Designing a minibinder against an actinomycete family 2 glycosyltransferase

This site posed the problem of covering a greasy surface with a positively charged rim. The target, a glycosyltransferase family 2 protein from Actinomycetes, presented a helical stretch rich in tryptophan, proline, valine and leucine, bordered by arginines and threonines. A binder had to bury the nonpolar middle without stranding the polar groups around it. All structures and outcomes here were computed, with no affinity measurements behind them.

Target sequence: MRTRRRYGAYVLPGDPTWLERTLSRYYPLLDRLVMPVPVDGRGWTGAPIPAAECLAIARRVDTRGILQVLEGQWTAPADPLSADTAQRQAAIAALGDGVDWVLQLDNDELLPDPQVLDTAVDRAESLGLNAVELPMRVLFRRTRRTVLEVVAADGRPRYEYPGTVAVRAGTTLAEARRVAEPYLRLLVEGDDRSLQVVRPAEEGEHRMAALRPEQAIVHNSWARSPAEIRTKMRSWGHAKDAAYGRYYWTVWWPSPVTWRLLRDVHPFARGLWPRLAPTADG

Starting binder sequence: MRALRELFRGLPPEVRRFLERFLDALARGDPRAVEALRRFYREGPPPDADPDDPDREEYIAAAIALYILDYSPPDSPEYRFIARVLD

The two are predicted to dock like this:
């Protein structure tokens, strides 16, 4: 008789907007669930975060009572990325050896078909790899009438890989969700336009085209309220003056009307977000 | 003006028509259009602007005019035109 694979997950207490939706999607797979909650209610930069709200949401989803709260403190204003990495690493350690794989989907990353996790993990195990990346579509703007996503210059869907979404238990993280060891990047069949796919594979990067477009993660990203976007832009260090105000009301705010005109719409990185298009997926 | 018309081809027809009238008013030095663009440049849309209904044509036209500053080369006629109005 084959022993079934045991999944754990951690969810961070910083972003409540999609947490119920995203956690609910993969929660049935889990044997263990951890939320690393800062004792002082402060995030990586030292700014307050809505940890109590996130915890309340996670408890509502946790119908089997498997949620473990891990208390700690993960603030490093001079190096928030190190606090990010440390918080995730502490959560992985708290899940312990009672799970085989740890899911590390962010709270705004909707996995539409959780069965792809078994497929991805099976392939990673067969290749001797301890980490998996899945493709993500990026949502840019949401109104009552319109949801816009980032698409390739030719208007076709394109994908991003912001970090590994599943790691084998005990894996060491190098930078946020990224690992310093070989990993598996699952591709959407026929993807010839995503920037992280069209470039040559990096050392340690293993690629396999195995997914349909509808199986890609839907990343809420920038499709948030005006207040959330203004807050997001203020937290980006150098976006403190006219630059974020100008981008906000010339690119992001009018995009439900102007999207056909807009090109190169990332606020800082040229070429990263070539075009926008309406989508039903949001 | 040809380059500007190419930028506008993807817009809804009513927005394009309003934008062309707005740019014509700016070219004539219409004080109402000039002040609308300068105010938008300084302050952005009103705080109570509905992000779900950006059909307020003057705000959209102003946003597009200012987007032209970011999109167009600094030596282009459209850049110099908008920059002069804001000067």

The binder was 87 residues long, so any higher residue number belongs to the target. In the starting model, its fourth helix laid I60, A63, I64 and Y67 along the target from V251 to R263. The preceding loop rested against W249 and W253 and paired its aspartates with R144 and R145. Each round was built on, and compared with, the best design so far, called the parent sequence.

The first round tested L7R, in the binder's first helix, and the modelled interface improved greatly. L7 had simply leaned against target L261. The arginine kept that contact, added a hydrogen bond to the L261 backbone and reached R263, while binder P12 came to rest on V257. Arginine has a long nonpolar stem and a hydrogen-bonding tip, and that combination apparently outweighed the nearby positive charge of R263. L7R entered the parent sequence.

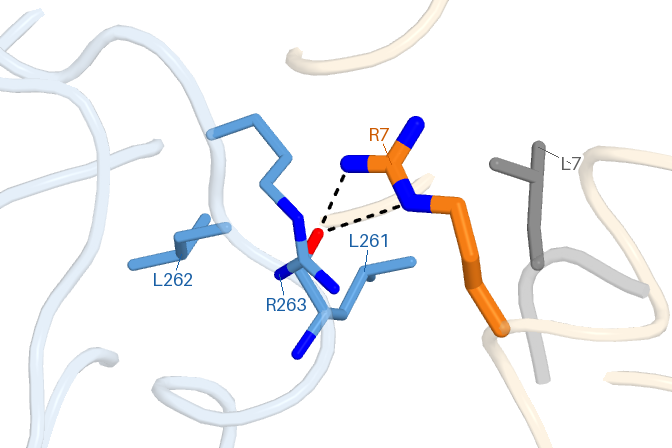
L7R beside target L261, L262 and R263, with the old side chain in gray, the new one in orange and target residues in blue. Here and below, any dashes link polar atoms that lie close in one sampled model; the text goes by what most predictions agree on, which may be fewer bonds.

Y67K, in the fourth helix, was expected to reduce affinity. The tyrosine had touched V251 and L262 and hydrogen-bonded to the R263 backbone. Lysine reached only T250, and binder R7 lost its packing against L261. A charged group was probably a poor fit among these nonpolar side chains, and the mutation was dropped.

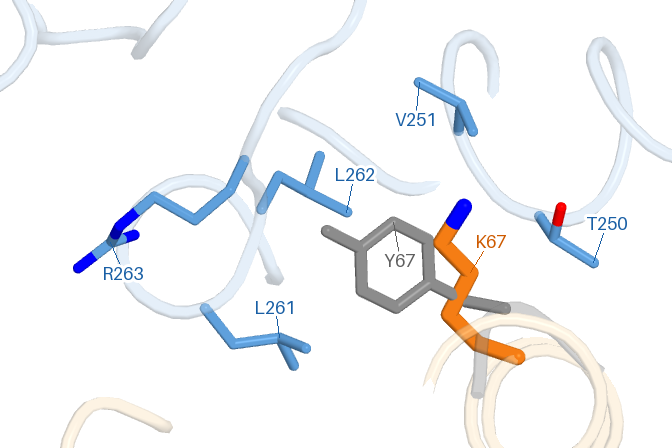
Y67K with target T250, V251, L261, L262 and R263.

With P54I, in the binder's loop, the modelled interface deteriorated. The proline had nestled against W253, P254 and P256, whereas isoleucine found no lasting partner. The backbone hydrogen bond from P51 to R141 and the salt bridge from D53 to R145 also went. Proline restricts the backbone, so it may have been shaping the loop in a way that another nonpolar residue could not. P54 stayed.

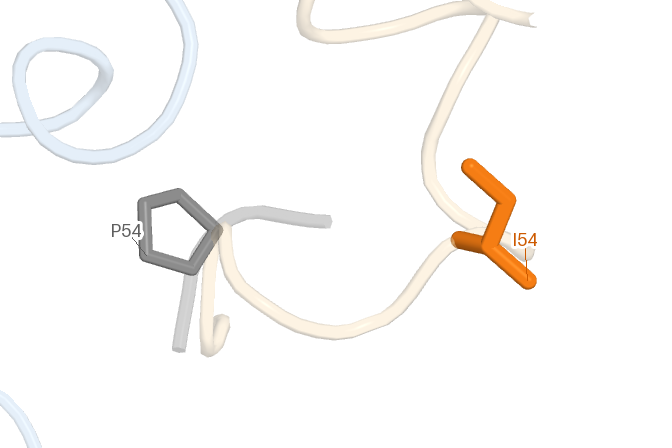
P54I, with the old binder superimposed on the new pose and no target residue near enough to be drawn.

D52K, in the same loop, was expected to give a much weaker binder. The aspartate had formed a salt bridge with R144. Lysine instead hydrogen-bonded to T146 and touched P256, and the loop slid toward W253, giving up its links to R141, P226 and R145. The likeliest cost was a positive charge placed beside the target's arginines. It was not kept.

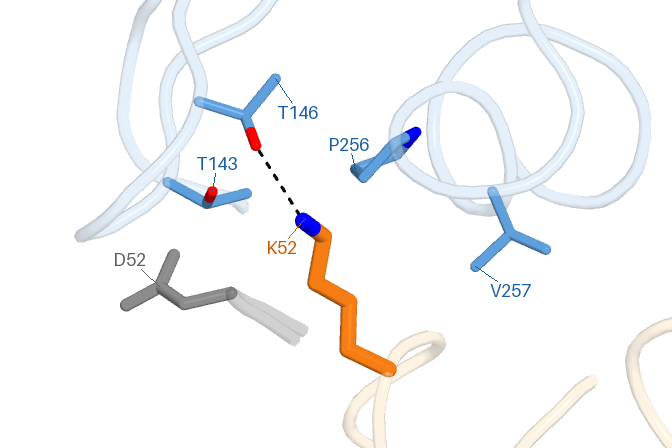
D52K near target T143, T146, P256 and V257, with the old binder superimposed on the new pose.

Next came Y71L, in the fourth helix, which was expected to reduce affinity. The tyrosine ring had lain against V251, and the shorter leucine made no consistent contact, suggesting that this position needed reach. The loop also shifted toward W253 and P256, losing the salt bridge from D52 to R144, although the local contacts did not explain that distant change. Y71 was retained.

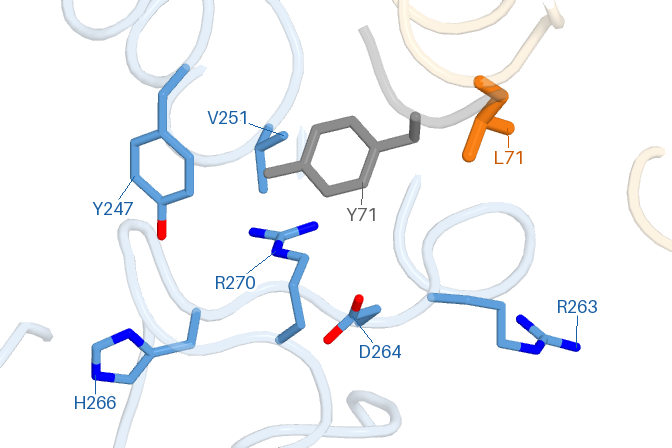
Y71L with target Y247, V251, R263, D264, H266 and R270.

After P51A, back in the loop, the design was expected to be a weaker binder. P51 had touched P226 and made a backbone hydrogen bond to R141, while alanine met only P256. The salt bridges from D52 and D53 disappeared, as did the contact between P54 and W253, and new contacts at I60 and D70 did not compensate. Removing a proline may again have loosened the loop, and the parent sequence stood.

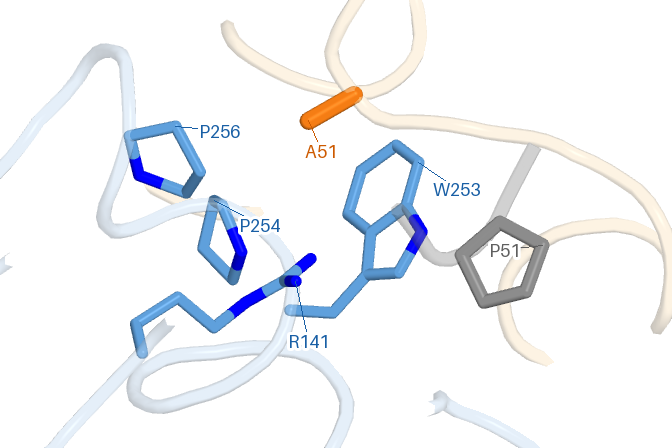
P51A near target R141, W253, P254 and P256, with the old binder superimposed on the new pose.

D52E lengthened the loop's acidic side chain by one carbon and was expected to enhance affinity. Leaving the R144 salt bridge behind, the glutamate hydrogen-bonded to T143 and T146 and lay along R145 and P256. The loop moved off R141 and P226, and D53 lost R145, but A49 gained a backbone hydrogen bond to W253 and P51 settled against W253 and P256. Much the same shift had accompanied D52K, so the movement alone was unlikely to be the benefit. More plausibly, glutamate reached both threonines without bringing positive charge to the arginines. D52E was carried forward.

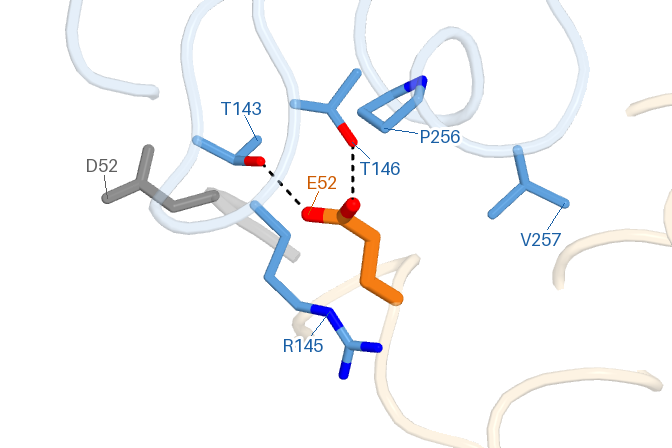
D52E near target T143, R145, T146, P256 and V257, with the old binder superimposed on the new pose.

The following round combined G10D/Y41W/Y67Q, in the first, third and fourth helices, and the modelled interface deteriorated. D10 lay against R260, where glycine had made a backbone hydrogen bond. W41 still touched R246 but lacked the tyrosine's hydrogen bond to it. Q67 bonded to the T250 backbone, giving up Y67's contacts with V251, L261, L262 and R263. Elsewhere, L11 and L66 gained contacts, Y71 moved from V251 to the R263 backbone, and D70 lost its salt bridge with R246. Lost nonpolar burial at position 67 may have contributed, but no single mutation could be blamed. All three were discarded.

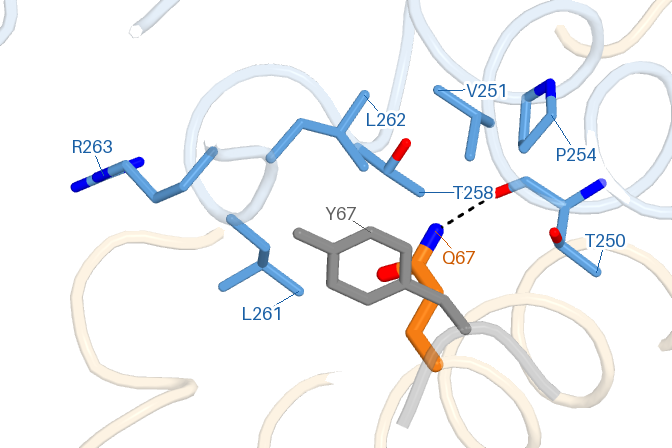
Y67Q with target T250, V251, P254, T258 and L261 to R263.

L66M, in the fourth helix, was expected to reduce affinity sharply. Leucine had only grazed T250, and methionine made fuller contact with it, so the contacts did not account for the result. A more flexible side chain might have supported the binder's own fold less well, but that was conjecture. L66 remained.

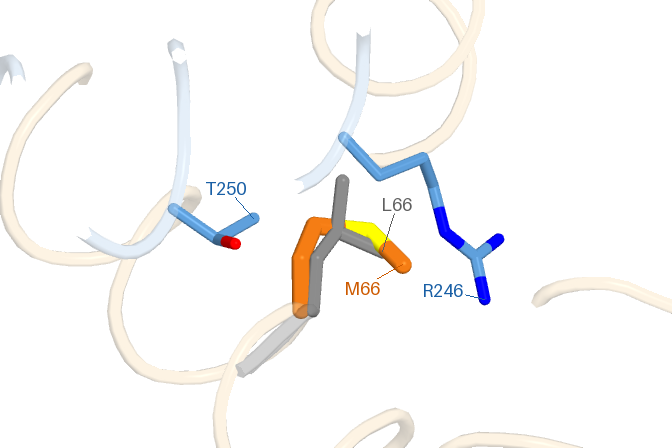
L66M beside target R246 and T250.

E52Q removed the charge at position 52 and left predicted affinity essentially unchanged. Glutamine preserved the hydrogen bonds to T143 and T146 and the contacts with R145 and P256, and added a backbone hydrogen bond with R145. This suggested that glutamate's advantage over aspartate lay in its length and hydrogen bonding more than its charge. The parent sequence kept E52.

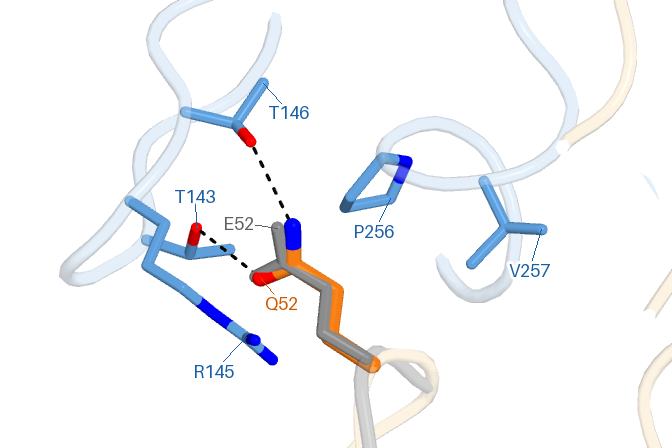
E52Q with target T143, R145, T146, P256 and V257.

With G10L/Y67L/F81I, the modelled interface improved. L10 rested against R260 in place of the glycine's backbone hydrogen bond. L67 gave up the tyrosine's contacts and settled against T250, while position 81, in the fifth helix, stayed clear of the target before and after. L11 now met L261, L66 met T250, and Y71 left V251 to hydrogen-bond with the D264 backbone. R7 lost its packing against L261, and Y41 its packing against R246. Tyrosine was evidently dispensable at position 67, and leucine may have suited these nonpolar surroundings better than lysine or glutamine, but the gain belonged to the set as a whole. All three joined the parent sequence.

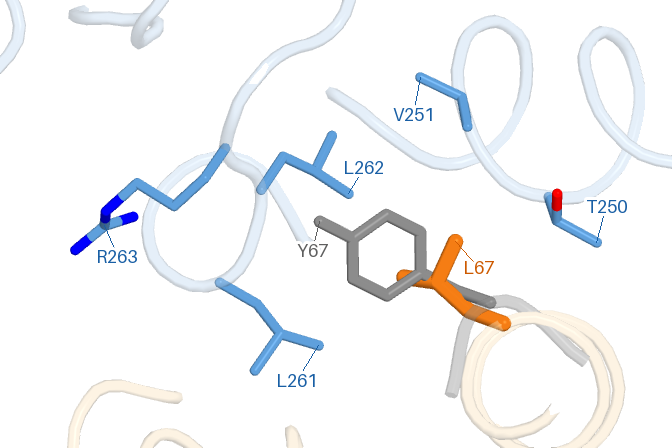
Y67L with target T250, V251, L261, L262 and R263.

G44I, in the binder's loop, was expected to give a far weaker binder. Glycine had just brushed W249, and isoleucine made no lasting contact at all. The binder shifted on the target, pulling F40 off W249 and V15 off V257. Glycine allows backbone angles that a branched residue resists, so the loop probably could not hold its shape. G44 was retained.

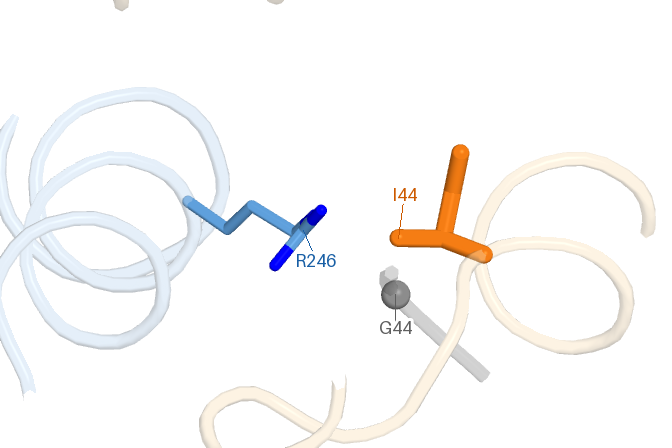
G44I near target R246, with the old binder superimposed on the new pose.

P47E/E58L/I60V, spanning the loop and fourth helix, left the modelled interface about as good as before. E47 formed a salt bridge with R230, where proline had had no partner, and position 58 remained out of contact. The smaller V60 kept W253 and V257 but lost P254, which P51 picked up, and Y71 lost its bond to D264. Gains and losses may have cancelled, or each may have been small. None of the three was adopted.

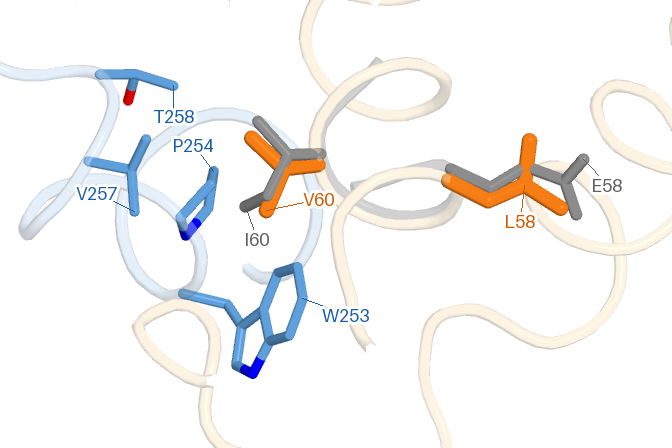
I60V and E58L with target W253, P254, V257 and T258.

L67I changed only the branching of one side chain, yet the modelled interface deteriorated badly. Leucine had sat against T250, whereas isoleucine merely skimmed T250 and L262. Y71 lost its bond to D264, although R7 regained L261 and A49 lay against W253. Because the previous round had lost the D264 bond without harm, that loss was an unlikely explanation on its own. Branching next to the backbone probably fitted this helical position poorly, and L67 stayed.

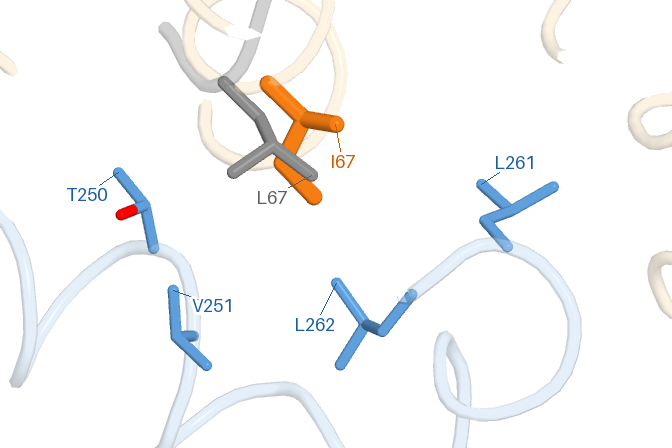
L67I with target T250, V251, L261 and L262.

L10E, in the first helix, made little difference to expected affinity. Glutamate lay against R260 as leucine had and added a backbone hydrogen bond, but formed no salt bridge. L67 gained contact with L262, and Y71 again let go of D264. Position 10 seemed tolerant, which argued against the leucine's nonpolar character being the source of the earlier three-mutation gain. The parent sequence was unchanged.

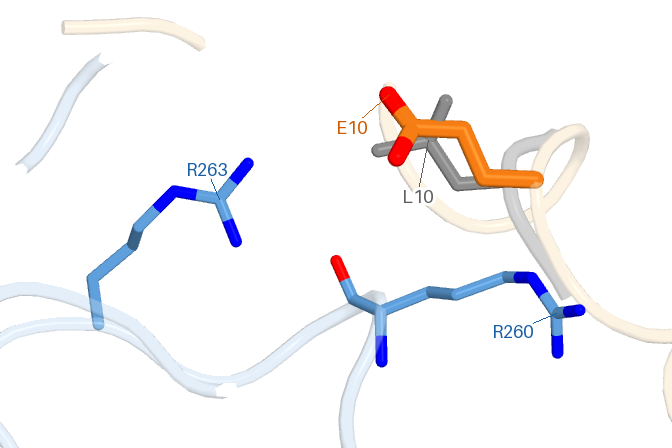
L10E beside target R260 and R263.

The best design overall carried L7R/G10L/D52E/Y67L/F81I. It was expected to be a much stronger binder than the starting design, and its interface was predicted with confidence. In its model, both D50 and E52 formed salt bridges with R145.

Final binder sequence: MRALRERFRLLPPEVRRFLERFLDALARGDPRAVEALRRFYREGPPPDADPEDPDREEYIAAAIALLILDYSPPDSPEYRIIARVLD

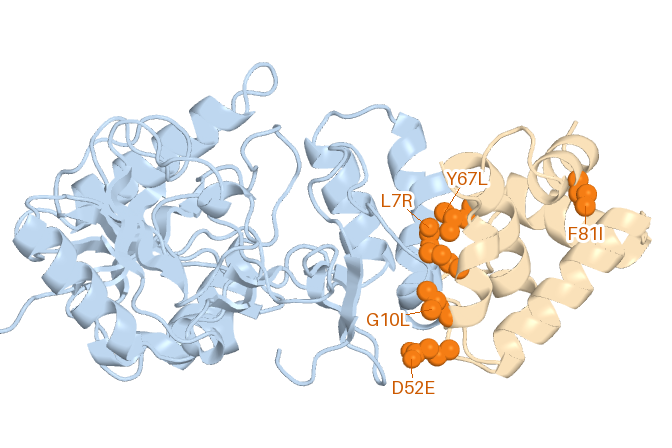
The final complex, with the target in pale blue, the binder in pale orange and side chains that differ from the start as orange spheres.

Taken together, the predictions favored a nonpolar centre with long hydrogen-bonding side chains at its edges. Binder F40, P45, P51 and Y59 covered target W249 and W253, while V15, I60, A63 and I64 covered the stretch from P254 to L261, and L4, F8 and L11 closed around L261. Most of these positions were never varied, so their roles rested on the modelled contacts alone. Against T250, leucine was preferred to methionine at position 66 and to isoleucine at position 67.

At the edges, the predictions favored arginine at position 7 to reach the L261 backbone, glutamate or glutamine at position 52 to engage T143 and T146, and tyrosine over leucine at position 71. Position 10 accepted either leucine or glutamate beside R260. The changes to avoid were lysine at position 52 or 67 and replacement of G44, P51 or P54, which probably gave the loop the shape it needed to follow this surface.